# Editing a nanobody against a DUF86 domain-containing protein

Our target was a DUF86 domain-containing protein from Rhodospirillales.

Target sequence: MVSERPARRLNDVLENIARIRSHVRGMNEAAFLQDIKTIDAVERCFERIAEAMRKIGPRYDAVYPDLALPDLRGFGSVLRHDYESIEPPRLWIFATVEVVLLEAMARMELAKLPAEGEG

Starting nanobody, numbered sequentially rather than by an antibody scheme: QVQLQESGGGLVQPGGSLRLSCAASGFTFSISIDSWVRQAPGEGREWVSSISSSGTIIYYADSVKGRFTIARDNVKNTLYLLMDSLKSDDTAVYYCARLTRTSFRNSELYWGQGTQVTVSS

A model of the two together, with the target as the first chain:
């Protein structure tokens, strides 16, 4: 189901990126690969990000082709339906590289939307 | 065989400027995210700036916003970091990194060897 309120979903993306950063703070890849609690926590945040992007739908796909948003949504669906896990080295790349541009996209698109507060 | 080779590091005074370059070779090109990552002695790696392969999305760490500029030259297959108003806190080894992907499960992160930037007081 595609959400009519992208601001809420964009904020969900930003909130879960912040959680990922908190979970991996101070780690290198070797430490991450051996820390099953952190792996599970980051994967859960990935699932929430993928779900938020699913609810946004395809509206940003053509604007940001380099983010491969359809792939992100598609893999989130695999996790929900097939009980697969993301391989920890791949999750590390998402958590350290891919989130930075996804965050930039979310902040830019939020800045374009009307204020949510009262005037 | 893919390679990333950084250059342009050196010693500068506070307030000075440098331009780092990262020559990329051997890539069969696809969607990528290119980054500058720095590591100061005794510290972890810090993602300084990133740019998408089309150039349409750019990230800067708060510590460098307004002072550093990332750019790509797709003809020369070269990534740049223009560093202005350098501070002693910018002293680090600077690495070029390229994430390529053909699908979510088939992605590769490549690293250069690093170039030293030293801002001495």
């Amino acid at each position: 189901m595609v959400s009519e309120r992208p601001a809420r979903r964009l904020n969900d993306v930003l909130e879960n990126i912040a959680r990922i950063r908190s979970h991996v703070r101070g780690m290198n890849e070797a430490a991450f690969l051996q820390d099953i609690k952190t792996i599970d926590a980051v994967e859960r945040c990935f699932e929430r990000i993928a779900e938020a992007m699913r609810k946004i739908g395809p509206r940003y796909d053509a604007v940001y082709p380099d983010l491969a948003l359809p792939d992100l949504r598609g893999f989130g669906s695999v996790l929900r339906h097939d009980y697969e896990s993301i391989e920890p080295p791949r999750l590390w790349i998402f958590a350290t590289v891919e989130v930075v541009l996804l965050e930039a996209m979310a902040r830019m698109e939020l800045a374009k939307l009307p204020a949510e507060g009262e005037g | 065989q893919v390679q990333l080779q950084e250059s342009g590091g050196g010693l500068v005074q506070p307030g000075g400027s440098l331009r780092l370059s990262c020559a990329a070779s051997g890539f069969t090109f696809s969607i990528s995210i290119d980054s500058w990552v720095r590591q100061a002695p005794g510290e972890g790696r810090e993602w300084v700036s990133s740019i998408s392969s089309s150039g349409t999305i750019i990230y800067y760490a708060d510590s460098v916003k307004g002072r550093f500029t990332i750019a790509r030259d797709n003809v020369k297959n070269t990534l740049y970091l223009l560093m202005d108003s350098l501070k002693s806190d910018d002293t680090a080894v600077y690495y070029c990194a390229r994430l390529t992907r053909t699908s979510f499960r088939n992605s590769e992160l490549y690293w250069g060897q690093g170039t030293q930037v030293t801002v001495s007081s």

Every structure and binding effect here was computed by a model, not measured.

## I51V and S52T

For the I51V/S52T mutant, we expected binding far weaker than the starting design's. In CDR2, T52 kept serine's hydrogen bond to target D66, while V51 lost a glancing contact with target L101 and binder I33 left target E98. Threonine's extra methyl may have fitted poorly, but these small changes did not explain so large a drop.

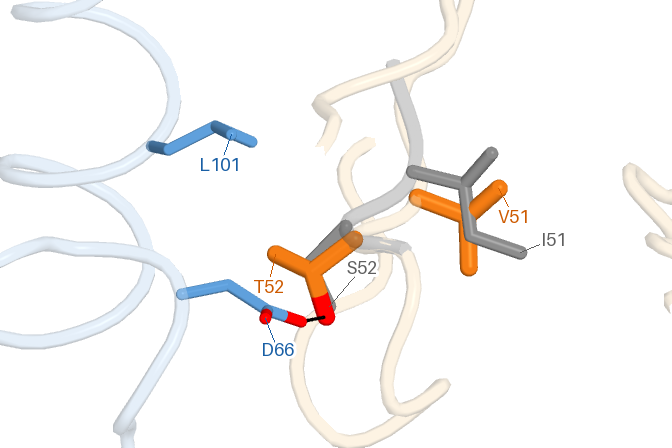
S52T and I51V near target D66 and L101, with old side chains gray, new ones orange and target residues blue. These views use one predicted model apiece and draw its polar contacts as dashes; only those that persist from model to model count as bonds in the text.

## I33L, S54F and S107M

This mutant was classified as sharply reducing predicted affinity. Originally, binder I33 lay against target E98 and L101, binder S54 hydrogen-bonded to target D66, and binder S107 to target R90. The mutant could not be placed reliably, so blaming the two lost hydroxyls remained a guess.

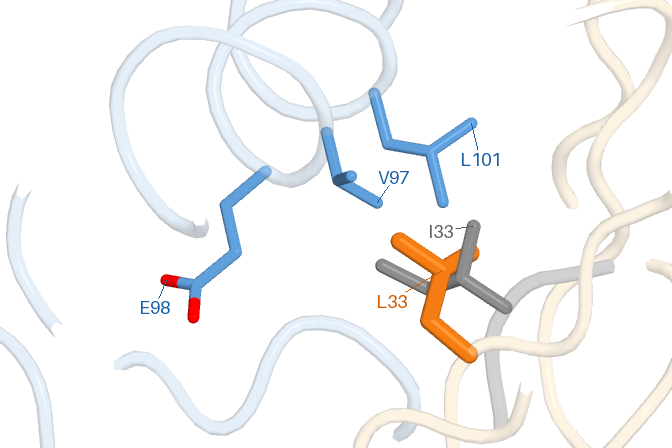
I33L beside target V97, E98 and L101.

## S52N, R101K and S103R

Our model estimated that these edits greatly diminished binding. N52 still hydrogen-bonded to target D66, though binder S53 lost a bond there. In CDR3, K101 gave up arginine's salt bridges to target D71 and E98, while R103 picked up D71. That new bridge apparently could not offset the losses.

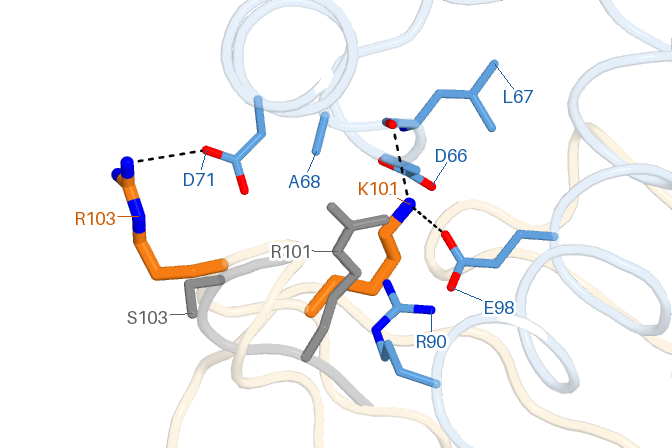
R101K and S103R with target D71, R90 and E98.

## S53Y, Y59F and F104G

The computed verdict was that this trio seemed to hurt binding badly, and no trustworthy complex emerged. Before, binder S53 bonded to target D66, binder Y59 rested on target V100, and binder F104 nestled among target F46, F75, I86 and R90. Glycine plausibly left that largely hydrophobic site empty and loosened CDR3.

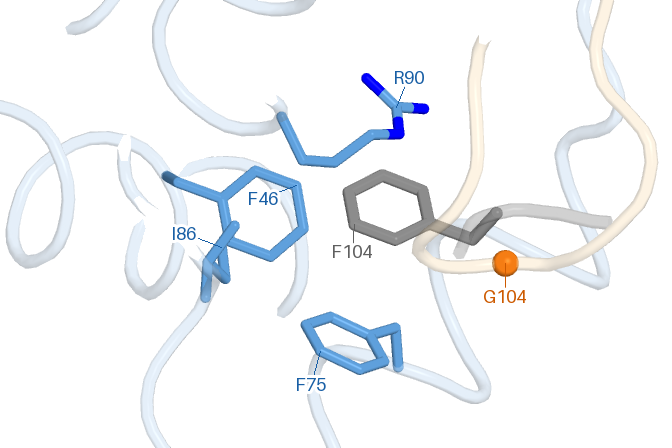
F104G, laid onto the earlier design's pose, with target F46, F75, I86 and R90.

## S53Q and S107A

What S53Q and S107A produced was tighter predicted binding. Q53 kept only the backbone hydrogen bond to target D66, and in CDR3, A107 leaned on target R90 instead of hydrogen-bonding to it. Binder I33 also left target E98. Alanine may have suited arginine's aliphatic stem, but the contacts offered no clear explanation. Both edits were carried forward in the best design so far.

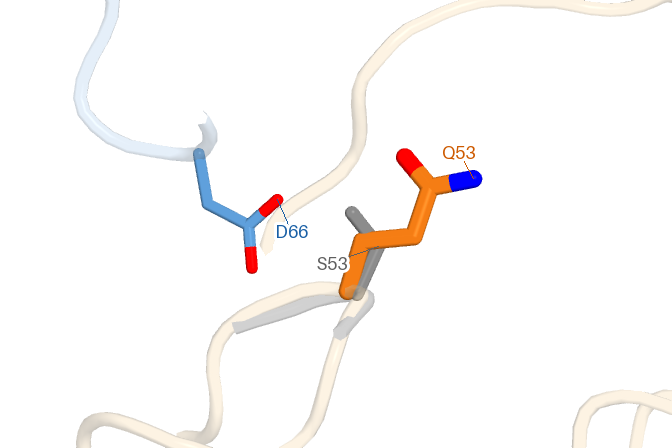
S53Q next to target D66.

## I57V and F104Y

For this mutant, we expected binding on par with the best design so far. In CDR2, the shorter V57 kept target Y64 and L101 but lost L67 and M108. Binder Y104 stayed on target F46 and F75, trading its packing against I86 and R90 for D71 and L72. These conservative edits seemed tolerated together, but neither was kept.

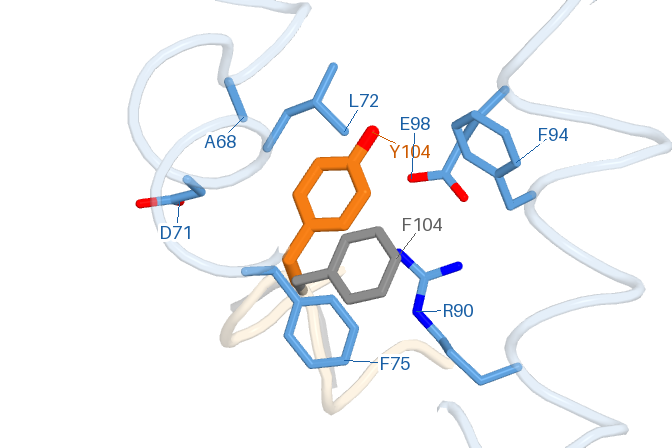
F104Y among target D71, L72, F75 and R90.

## S50F, S52I and A107D

The prediction classed this mutant as strongly affinity-reducing. F50 spread over target V97, V100 and L101, and D107 formed a salt bridge with target R90. However, I52 could not hydrogen-bond to target D66, and binder I57 slid off target Y64 and L67. The added bulk may have displaced CDR2, outweighing the new contacts.

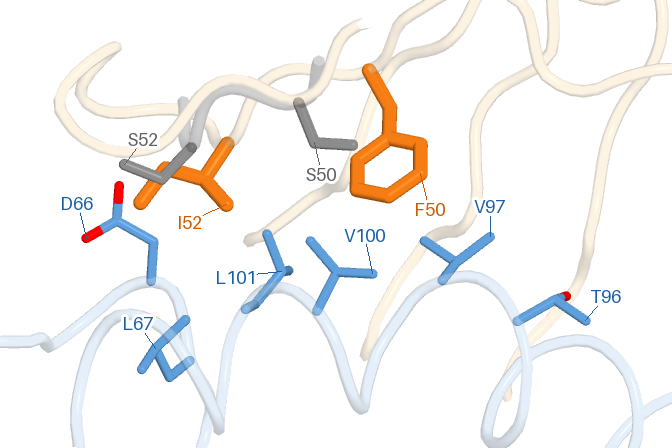
S50F and S52I facing target D66, V97, V100 and L101.

## I57Y and Y59F

By our model's estimate, this pair cut binding severely. Binder I57 had fitted among target Y64, L67, L101 and M108; tyrosine instead lay on Y64 and P65 and bonded to the V63 backbone. Binder F59 shifted from target V100 to L101, A104 and M108, and binder Q53 lost its bond to target D66. The larger ring at 57 probably forced a rearrangement.

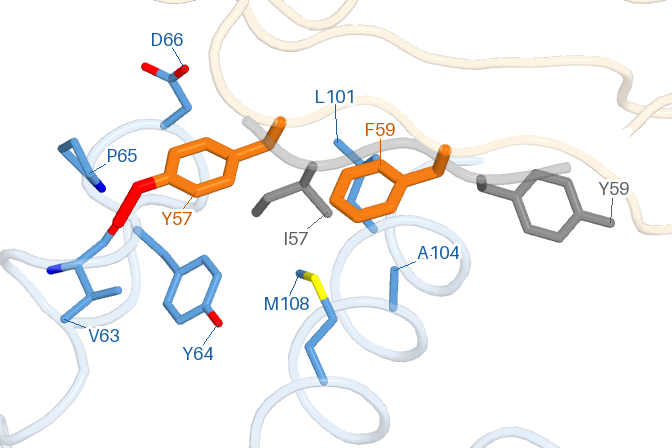
I57Y and Y59F with target V63, Y64, P65, L101, A104 and M108.

## T56S and I57V

These edits seemed not to matter for predicted binding, and they were not retained. Binder position 56 only grazed the target with either side chain. V57 lost target L67 but gained A104, so a slightly smaller aliphatic residue apparently still covered this hydrophobic patch.

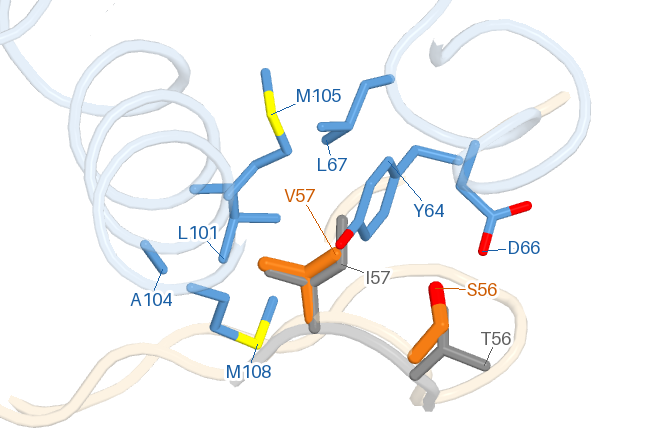
I57V and T56S near target Y64, D66, L67, L101 and A104.

## I51V and S52Y

What this pair produced in the model was much weaker binding. V51 again lost its faint touch on target L101, and binder I57 left that residue too. Y52 lay against target D66 without a hydrogen bond, perhaps because its hydroxyl sat too far from the backbone to replace serine's.

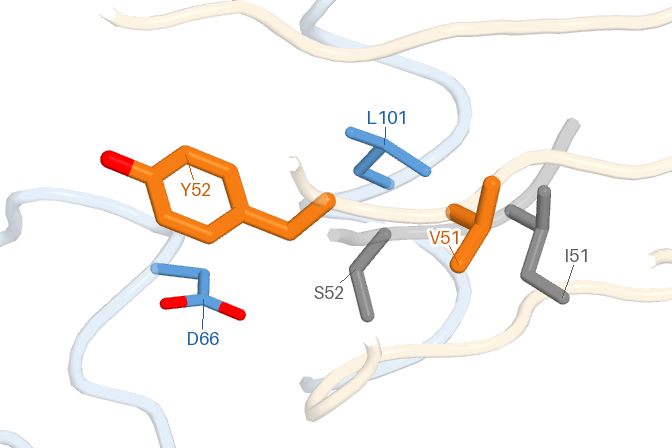
S52Y and I51V beside target D66 and L101.

## S54T, I57F and F104N

For this mutant, we expected binding far below that of the best design so far. Its placement was too uncertain to reveal new contacts. The edits struck three sites at once: binder S54's bonds to target D66, binder I57's hydrophobic patch and binder F104's aromatic packing. A small, polar asparagine was probably a poor substitute for that ring, though any of the three could have contributed.

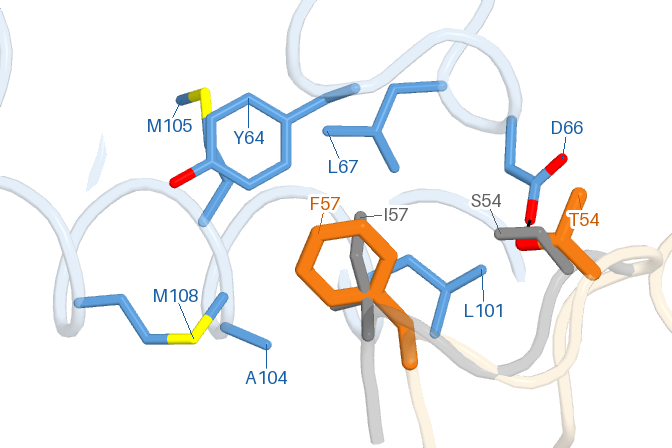
I57F and S54T with target Y64, D66, L67, L101 and M108.

## I33V, F104I and A107Y

This mutant's computed classification was heavily affinity-reducing. In CDR1, V33 still met target L101, and in CDR3, Y107 reached target I93 as well as R90. Binder I104 kept the backbone bond to target R90 and touched D71 and F75, but lost F46 and I86. A branched side chain may have filled this site less well than a flat ring.

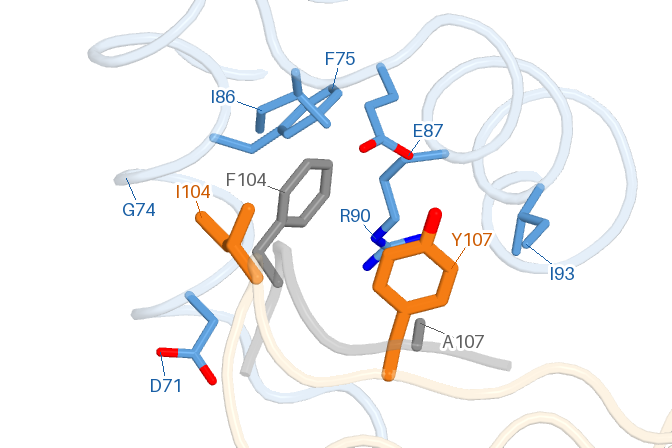
F104I and A107Y near target D71, F75, I86, R90 and I93.

## I31Q, I58T and F104Y

Our model estimated that these edits boosted binding, and all three entered the best design so far. In CDR1, Q31 eased away from target D66, while binder position 58 stayed peripheral. Binder Y104 hydrogen-bonded to the backbone of target L67, added a backbone bond with D71, and settled among A68, D71, L72, F75, F94 and E98.

A ring with a satisfied hydroxyl was an attractive explanation. Yet F104Y had brought no gain alongside I57V, where the L67 bond was absent, so the credit belonged to the combination.

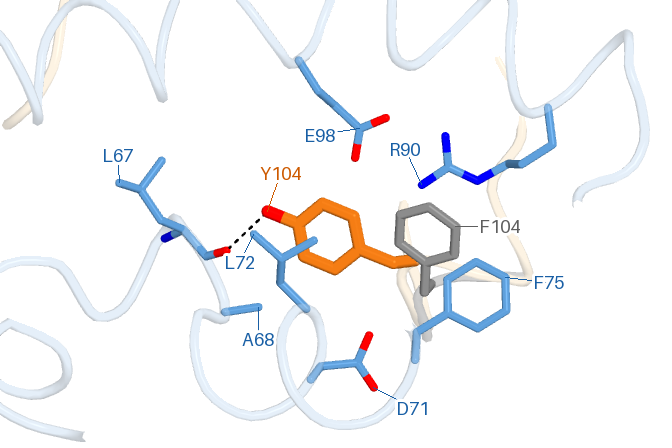
F104Y among target L67, A68, D71, L72, F75, R90 and E98.

## I57V and N106R

The model's reading was that this pair seemed to make little difference to binding, and it was set aside. V57 once more released target L67 while holding Y64 and L101. In CDR3, position 106 only skimmed target R90 before and after, which may be why the added like charge was tolerated.

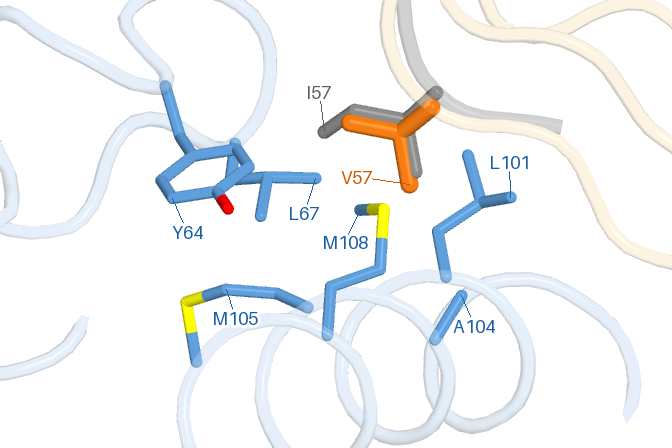
I57V against target Y64, L67 and L101.

## T56S, I57V and T100D

What these edits produced was weaker predicted binding. S56 and V57 preserved their predecessors' contacts, and binder position 100 had no stable partner either way, though framework W47 lost target T96. Because T56S with I57V had been neutral on an earlier design, suspicion fell on T100D. Its charge might have disturbed CDR3 or been unwelcome near an acidic surface, but no direct contact showed this.

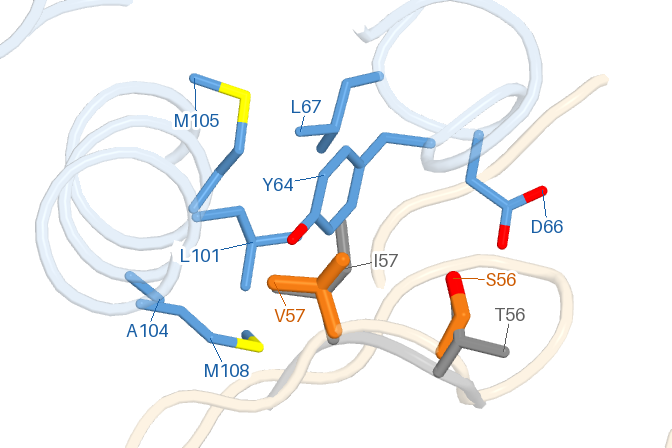
I57V and T56S with target Y64, D66, L67 and L101.

## I51M, S52R and R105S

For this mutant, we expected much weaker binding than for the best design so far, and the model found no dependable arrangement. Binder I51 had hardly met the target, but binder S52 had hydrogen-bonded to target D66, and binder R105 had rested on target F75 while pairing with E84. Crowding the first site and removing the salt bridge were both plausible costs.

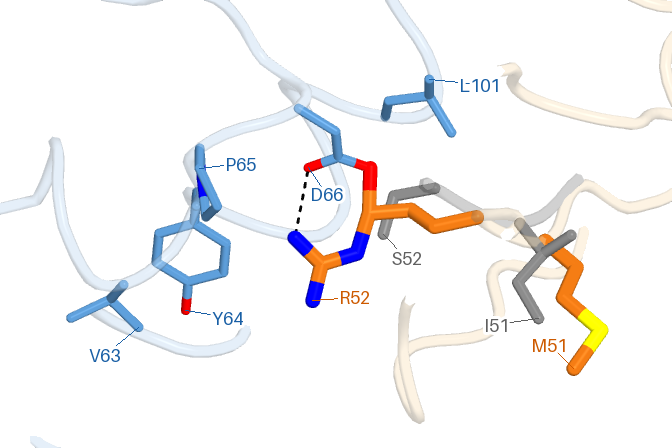
S52R and I51M near target Y64, P65, D66 and L101.

## What this target wanted from a binder

The overall best design carried I31Q, S53Q, I58T, F104Y and S107A. It was predicted to bind far better than the starting nanobody, with a confidently modelled interface.

Final sequence: QVQLQESGGGLVQPGGSLRLSCAASGFTFSQSIDSWVRQAPGEGREWVSSISQSGTITYYADSVKGRFTIARDNVKNTLYLLMDSLKSDDTAVYYCARLTRTSYRNAELYWGQGTQVTVSS

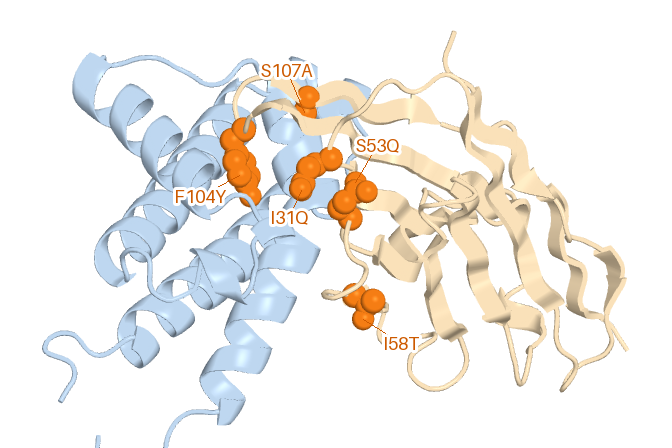
The whole final complex, with the target pale blue, the binder pale orange and side chains that differ from the start as orange spheres.

In CDR2, the predictions favored small hydrogen-bond donors around target D66: serines at 52 and 54, supported by a backbone bond at 53. Binder position 57 suited isoleucine or valine against target Y64 and L101. Binder I33, W47, Y59, L99 and L109 covered the largely hydrophobic helical stretch from target I93 to L101.

In CDR3, they favored an aromatic ring at 104, with tyrosine reaching the target's L67 backbone in the best combination. Binder arginines at 101 and 105 paired with target E98 and E84, and a small alanine at 107 sat against target R90.

The predictions argued against enlarging binder S52 or S54, putting a ring at 57, removing the ring at 104, replacing either arginine and, more tentatively, adding an acid at 100. Every mutant combined several edits, so each of these preferences remained an inference.